Changing a minibinder against glutathione transferase

The target is glutathione transferase: MKLYGSTTSPFVRRIRIVLASIDHEFLNLQIFSGADRELLASRNPTLKVPCLEDGSEIIFDSRIIYNYLADKYQYEPLTWEAENQLTLIDAANDSFVQLLLLKRSDFDIAQEKLYFNLQSERIEGVLTSLSNQINRGLFSGWNYPEICLYSLVDWVLFRELHDMQDYPELLWFYEKHQNKIEVTATDPRT

The starting binder, 64 residues long, is: SLLDRAIKEAYEFVKREGPEKLSLKGYKLYIAQKRLKRAIDAGDEERTKEMRKERAAALKELLS

In silico complex, binder last:
């Protein structure tokens, strides 16, 4: 199997952690320019990572990749409750990506604009919802939803995208898992 | 006081074991105290009032 990705993407990190004990080749691509961008475009027209190549199969979007791997290795299917947890995590992660890319495109994201305000409102609502779930004892294992939540929180801290001090439940969750071997091996800082 | 003792115990625990070993309730008290100290050091009176309320709530939750 080949995983097309980048070492700084939280969506790629989810799959790298899942694949930590499985034979694969990781291709760290420069996805914004050059031959690496052309290679990615030839495999995945969305121009996004992660992208998984397994023999003749090309699978893209981290959520579909996980479902493919879970079927291949006969992992338990995610419950609908776990799928909703992933939907929350993805919604916040996507909103953070939109704001980051807008800022990098020289937009003033502090302005009162419908699109900017909607992204910020979604982030706050989702982080609050996830924090409440931790307070109720959810996210207590180390399965795919927890891997995705960790990858989001660490990426937000790494990119300095949000003040996480108002979310002590998420920080506690982060502190709890940060020393796992598969977590340190995929740290975007190194 | 119960508050002072709980804070001291949390700090000593973190020094020995690291913050990742705290329970969620213990971690909330630990973080609330750190945020309160930061607000006081910054001279932010509104944030200081907020952080005192959060610390009191965290202690109440820990003791419940």
């Amino acid at each position: 199997m080949k995983l097309y990705g980048s070492t700084t993407s939280p969506f790629v990190r989810r799959i790298r952690i899942v694949l930590a004990s499985i034979d694969h080749e990781f291709l760290n691509l420069q996805i914004f320019s050059g031959a690496d961008r052309e290679l990615l475009a030839s495999r995945n027209p969305t121009l996004k990572v992660p992208c998984l190549e397994d023999g003749s199969e090309i699978i893209f979007d981290s959520r579909i990749i996980y479902n493919y791997l879970a079927d291949k290795y006969q992992y338990e299917p995610l419950t609908w409750e776990a799928e909703n947890q992933l939907t929350l995590i993805d919604a916040a992660n996507d909103s953070f990506v939109q704001l980051l890319l807008l800022k990098r495109s020289d937009f003033d994201i502090a302005q009162e604009k419908l699109y900017f305000n909607l992204q910020s409102e979604r982030i706050e609502g989702v982080l609050t919802s996830l924090s409440n779930q931790i307070n109720r004892g959810l996210f207590s294992g180390w399965n795919y939803p927890e891997i995705c939540l960790y990858s989001l929180v660490d990426w937000v801290l790494f990119r300095e995208l949000h003040d996480m001090q108002d979310y002590p439940e998420l920080l506690w969750f982060y502190e709890k898992h940060q020393n796992k071997i598969e977590v340190t091996a995929t740290d975007p800082r190194t | 006081s119960l508050l002072d003792r709980a804070i001291k115990e949390a700090y000593e625990f973190v020094k020995r074991e690291g913050p990742e070993k705290l329970s969620l309730k213990g971690y909330k008290l630990y973080i609330a105290q750190k945020r309160l100290k930061r607000a006081i050091d910054a001279g932010d009176e509104e944030r200081t009032k907020e952080m005192r309320k959060e610390r009191a709530a965290a202690l109440k939750e820990l003791l419940s």

The site combines a helical face of the target (Ile134, Asn135, Pro168, Glu169, Leu171, Trp172, Glu175 and Lys176) with loop residues Asp163, Gln165, Asp166 and Asn179. It is a hydrophobic patch bordered by polar, often acidic, side chains. The binder covers it mainly with helix 2, helped by the preceding loop and by Arg47 in helix 3. All structures and outcomes here are computed, and none has been checked by experiment. Each variant is compared with the parent, the best design up to that point.

E20P/I31L is predicted to be deleterious. In the parent, loop residue Glu20 lies against the target's Glu175, and Ile31 in helix 2 rests on target Pro168. The variant has no reliable binding pose. Proline removes a like charge but restricts the backbone, and leucine branches differently from isoleucine, so either change could be responsible.

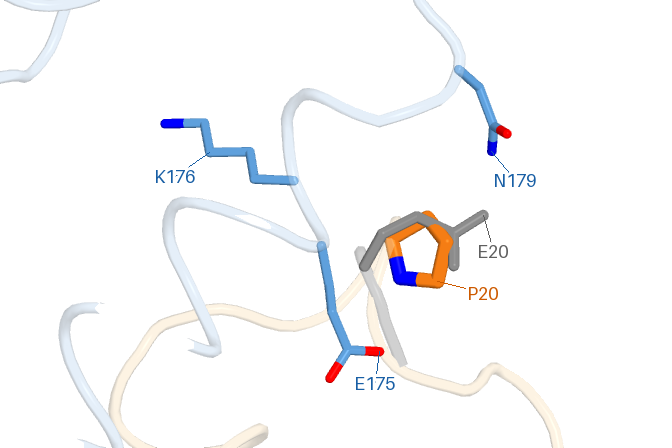
E20P near Glu175, Lys176 and Asn179, with the old side chain gray, the new one orange and target residues blue. Throughout, dashed lines are the polar contacts of just the one model drawn; the discussion ignores those that don't recur across predictions.

For E20K/L24I, the prediction is strongly deleterious, and the binder cannot be placed with confidence. Lysine ought to suit the target's Glu175, which casts suspicion on the other change. The binder's Leu24, in helix 2, nestles among target Ile134, Glu169 and Trp172, where a beta-branched side chain may fit poorly.

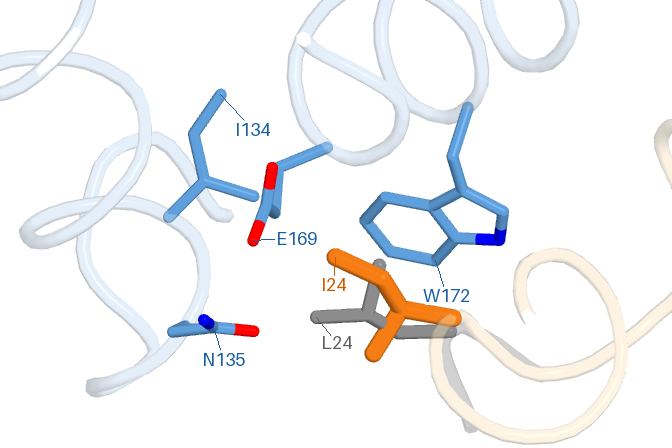
L24I with target Ile134, Asn135, Glu169 and Trp172.

L24W/Y27W is also predicted to be strongly deleterious. The binder's Leu24 and Tyr27 share the target's Trp172, with the tyrosine also covering Leu171 and Glu175. No convincing complex forms, perhaps because indoles on adjacent helical turns crowd this surface.

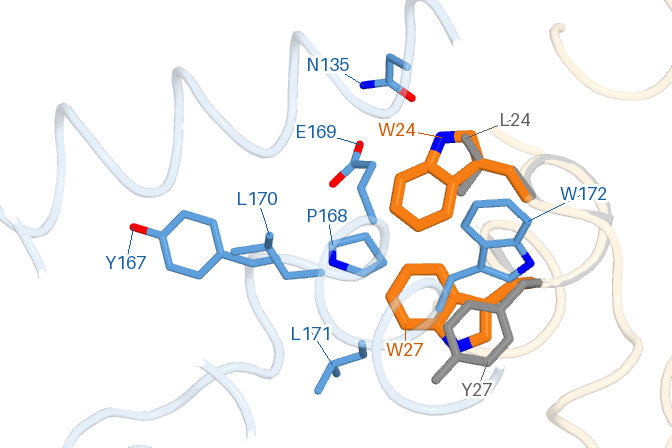
L24W/Y27W laid onto the parent's pose, near target Pro168, Glu169, Leu171 and Trp172.

D41A/K53A is predicted to be beneficial and becomes the parent. Neither position, in helices 2 and 3 respectively, holds a steady target contact before or after. Elsewhere, binder Arg47 gains a hydrogen bond to target Gln165, Glu20 eases away from target Glu175, and Arg35 loses its salt bridge to target Asp166. Alanine may stabilize the helices, but the contacts offer no direct explanation.

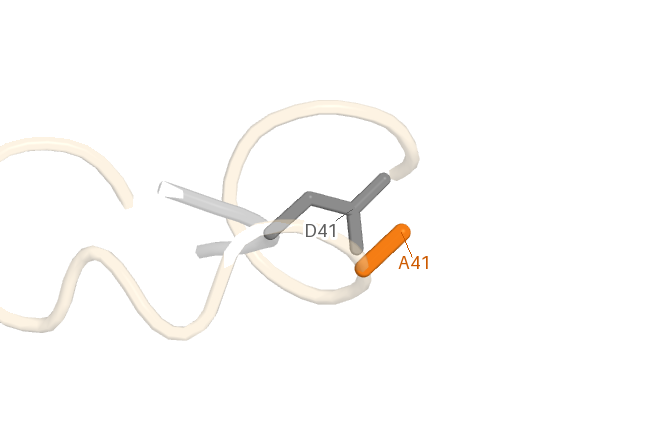
D41A, with no target residue near enough to be drawn.

Y27W alone is predicted to be deleterious. In this parent, Tyr27 hydrogen bonds to the target's Glu175. Tryptophan keeps the packing on Leu171, Trp172 and Glu175 but bonds to the backbone of Pro168 instead. The binder's Pro19 and Glu20 now press on Glu175, so the cost may come from losing the tyrosine's bond while bringing like charges together.

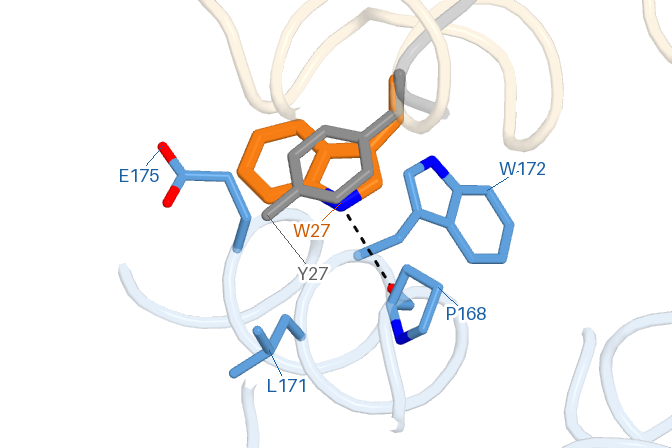
Y27W with target Pro168, Leu171, Trp172 and Glu175.

L24Y comes out as strongly deleterious in the prediction. Leucine fits against the target's Ile134, Asn135, Glu169 and Trp172, whereas tyrosine yields no trustworthy pose. This single change suggests that the niche cannot take a long, rigid, polar-tipped ring.

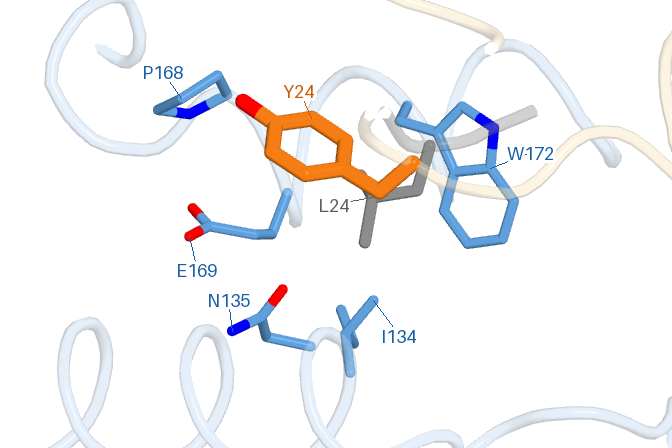
L24Y with target Ile134, Asn135, Pro168, Glu169 and Trp172.

With E20D/Y27Q, the predicted effect is again strongly deleterious. The binder's Glu20 only grazes target Glu175, Lys176 and Asn179, while Tyr27 supplies broad packing and a hydrogen bond. The variant does not dock reliably, more probably because glutamine cannot replace an aromatic face on target Leu171 and Trp172.

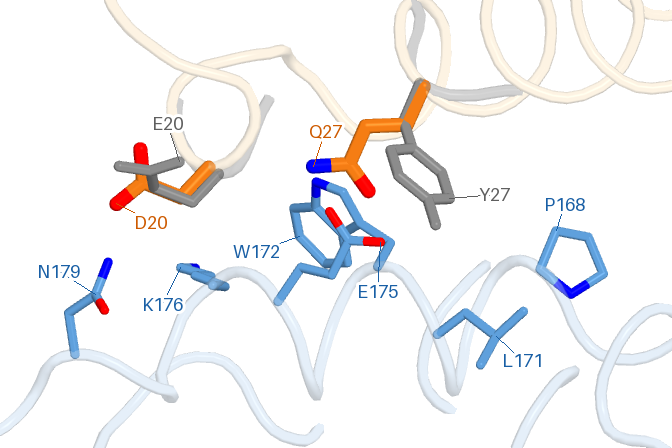
E20D/Y27Q laid onto the parent's pose, near target Leu171, Trp172, Glu175 and Lys176.

L24H/R35G is expected to be strongly deleterious, leaving no dependable pose. Histidine puts a polar ring in the leucine's niche. Glycine removes the helix 2 arginine that lies along target Gln165 and bonds to its backbone, and may also loosen the helix. These effects cannot be separated.

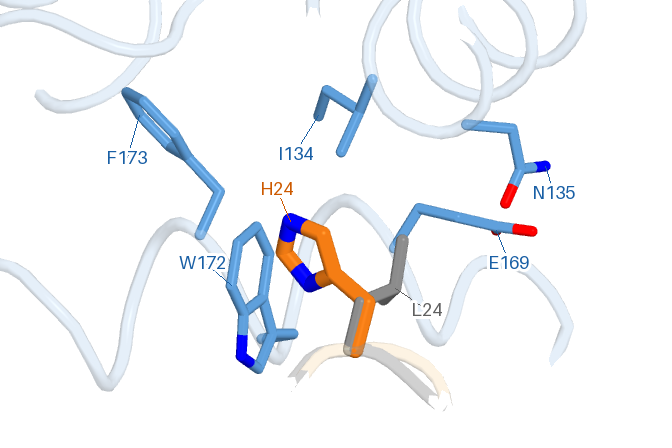
L24H laid onto the parent's pose, near target Ile134, Asn135, Glu169 and Trp172.

K28I/R47Q is predicted to be deleterious. Lys28, in helix 2, hydrogen bonds to the target's Asn135 and forms a salt bridge with Glu169; isoleucine merely rests on Pro168 and Glu169. Gln47 loses the arginine's bond to target Gln165. Binder Arg35 regains target Asp166, but Glu20 again approaches target Glu175. Shedding positive charge probably suits this acidic surface poorly.

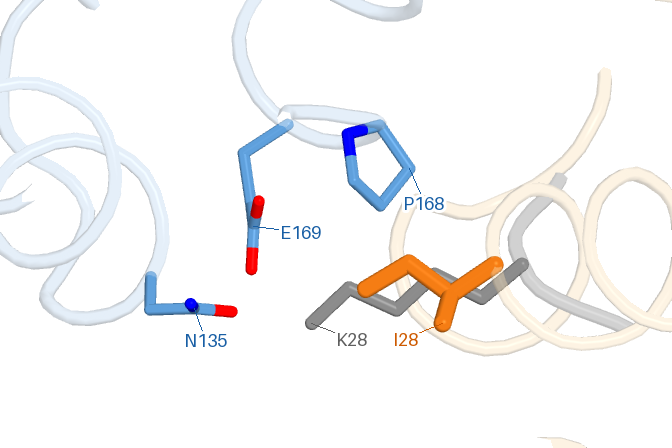
K28I with target Asn135, Pro168 and Glu169.

The prediction for R35Y is beneficial, and it is carried forward. Tyrosine gives up the hydrogen bond to the backbone of target Gln165, but still lies against that residue and now reaches Leu171. Meanwhile, binder Arg47 forms salt bridges with target Asp163 and Asp166, and Pro19 meets target Glu175. The ring plausibly extends the hydrophobic contact while leaving the aspartates to Arg47.

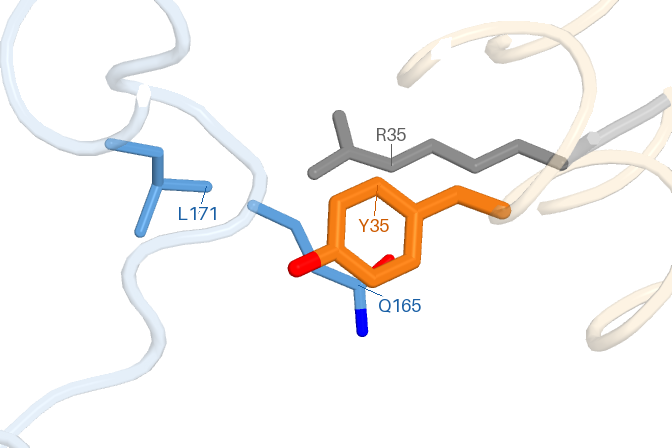
R35Y with target Gln165 and Leu171.

E9A/L22M is predicted to be strongly deleterious. Position 9, in helix 1, has no lasting target contact in either form. Leu22, in the loop, makes a backbone hydrogen bond to the target's Trp172, which Met22 fails to keep. The pose shifts, and binder Arg47 loses target Asp163. Methionine offers the same backbone atoms, so any effect it has is presumably indirect, perhaps through loop shape.

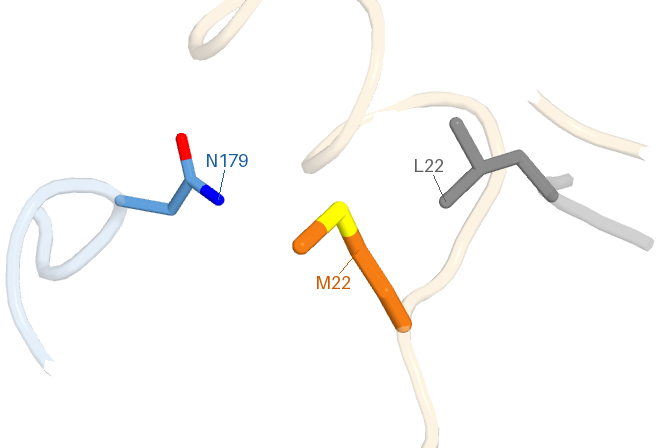
L22M near target Asn179, with the parent laid onto the new pose.

E20D/Y27W is predicted to be beneficial, making it the new parent. The shorter acid at binder position 20 trades contact with target Lys176 for Glu175. Trp27 keeps the tyrosine's packing on target Leu171, Trp172 and Glu175, and adds Pro168, both through packing and through a backbone hydrogen bond. Y27W alone was unfavorable earlier, so context matters. Here Tyr27 has no bond to Glu175 to lose, and Asp20 or the inherited Tyr35 may help accommodate the indole.

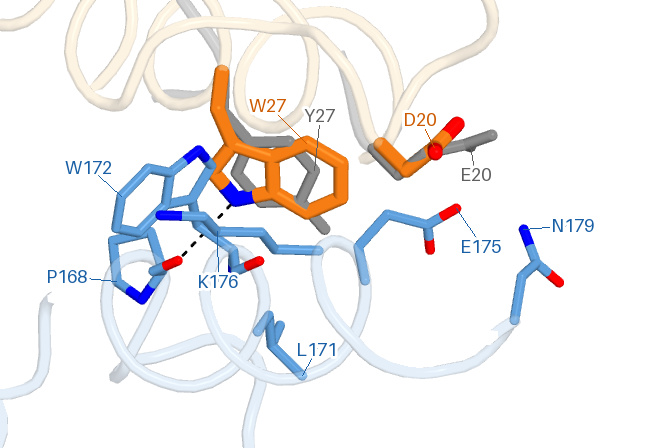
E20D/Y27W with target Pro168, Leu171, Trp172, Glu175 and Lys176.

For L22M/Y35R, the computed effect is strongly deleterious. This time Met22 keeps the backbone bond to target Trp172. Arg35 bonds to the backbone of target Gln165 and pairs with Asp166, but abandons Leu171. Binder Arg47 loses target Asp163, and Asp20 moves from target Glu175 to Lys176. The new polar contacts apparently do not compensate, though methionine may share the blame.

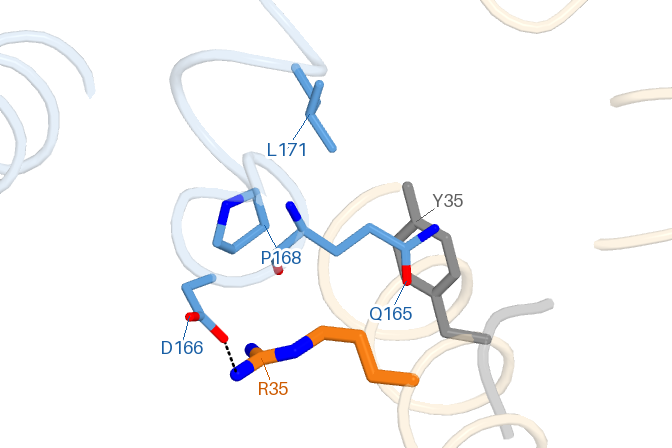
Y35R with target Gln165, Asp166, Pro168 and Leu171.

Y35R/K60E is likewise predicted to be strongly deleterious. Position 60, in helix 3, stays out of steady contact. Arg35 again exchanges target Leu171 for the backbone bond to Gln165, and binder Arg47 leaves the target aspartates to bond with Gln165. This supports a role for Tyr35, although the binder's added negative charge could also count.

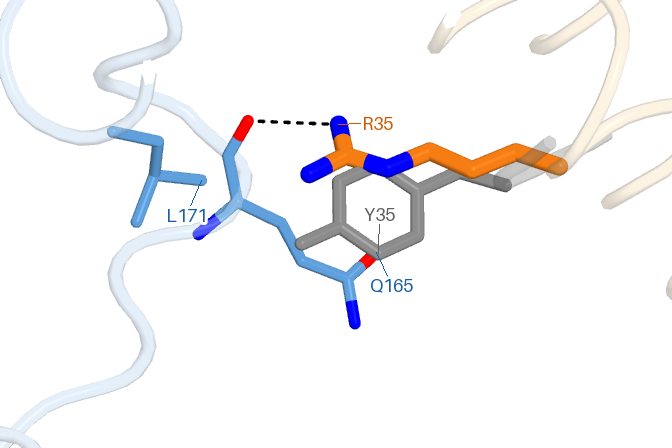
Y35R with target Gln165 and Leu171.

L22A/Y35F gives a strongly deleterious prediction, with no credible pose. Phenylalanine retains the ring that covers target Gln165 and Leu171, and alanine retains the backbone that bonds to target Trp172, so the contacts do not explain the loss. Leucine may brace the loop, or the tyrosine hydroxyl may matter.

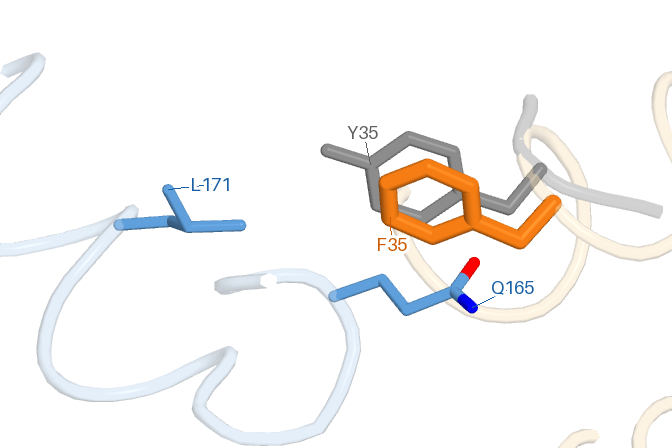
Y35F with target Gln165 and Leu171.

W27Y/Y35R, which restores the original residues at these positions, is predicted to be strongly deleterious. Tyr27 lacks the indole's hold on target Pro168, and Arg35 again misses target Leu171. The binder's Pro19 and Asp20 leave target Glu175, and Arg47 loses target Asp163. New contacts from binder Leu24 to target Asn135 and from Arg47 to target Gln165 seem a poor exchange. Asp20 is evidently not enough without the Trp27 and Tyr35 pair.

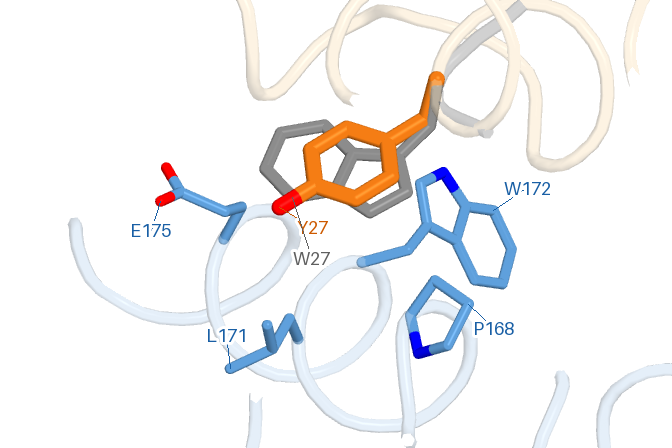
W27Y with target Pro168, Leu171, Trp172 and Glu175.

K28T/R47Y is predicted to be strongly deleterious. It removes the lysine that engages target Asn135 and Glu169 and the arginine that pairs with target Asp163 and Asp166. No well-defined complex remains, which fits the idea that these charges anchor the binder, without showing which matters more.

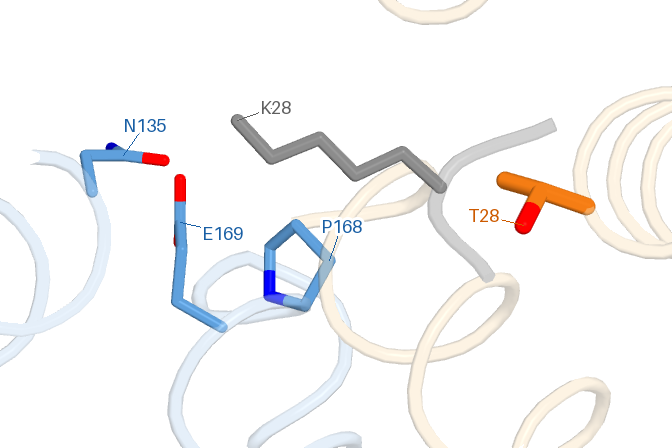
K28T laid onto the parent's pose, near target Asn135, Pro168 and Glu169.

The best design is therefore E20D/Y27W/R35Y/D41A/K53A, with a confidently modelled interface that is predicted to be far better than the starting one. Its sequence is: SLLDRAIKEAYEFVKREGPDKLSLKGWKLYIAQKYLKRAIAAGDEERTKEMRAERAAALKELLS

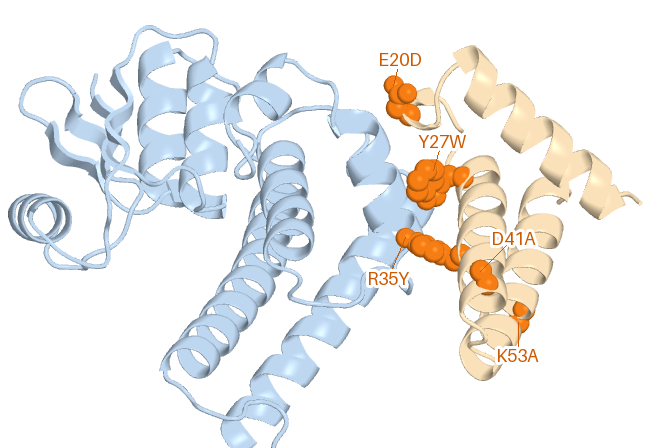
The final complex, with the target pale blue, the binder pale orange and the changed side chains as orange spheres.

For this target, the predictions favor a hydrophobic core bordered by positive charge. Binder position 24 suits leucine, against target Ile134, Glu169 and Trp172. Position 27 calls for an aromatic ring over target Leu171 and Trp172, with tryptophan preferred in the company of Asp20 and Tyr35. Tyrosine at 35 extends the cover across target Gln165 and Leu171. Binder Lys28 meets target Asn135 and Glu169, and Arg47 meets target Asp163 and Asp166. Leu22 is best kept in the loop that bonds to target Trp172, and the alanines at 41 and 53 are favored as a pair, away from the interface. The predictions argue against rings at 24, against removing the charges at 28 and 47 together, and against returning arginine to 35. Glutamine at 27 and replacements for Leu22 are also suspect, although they appear only alongside other changes.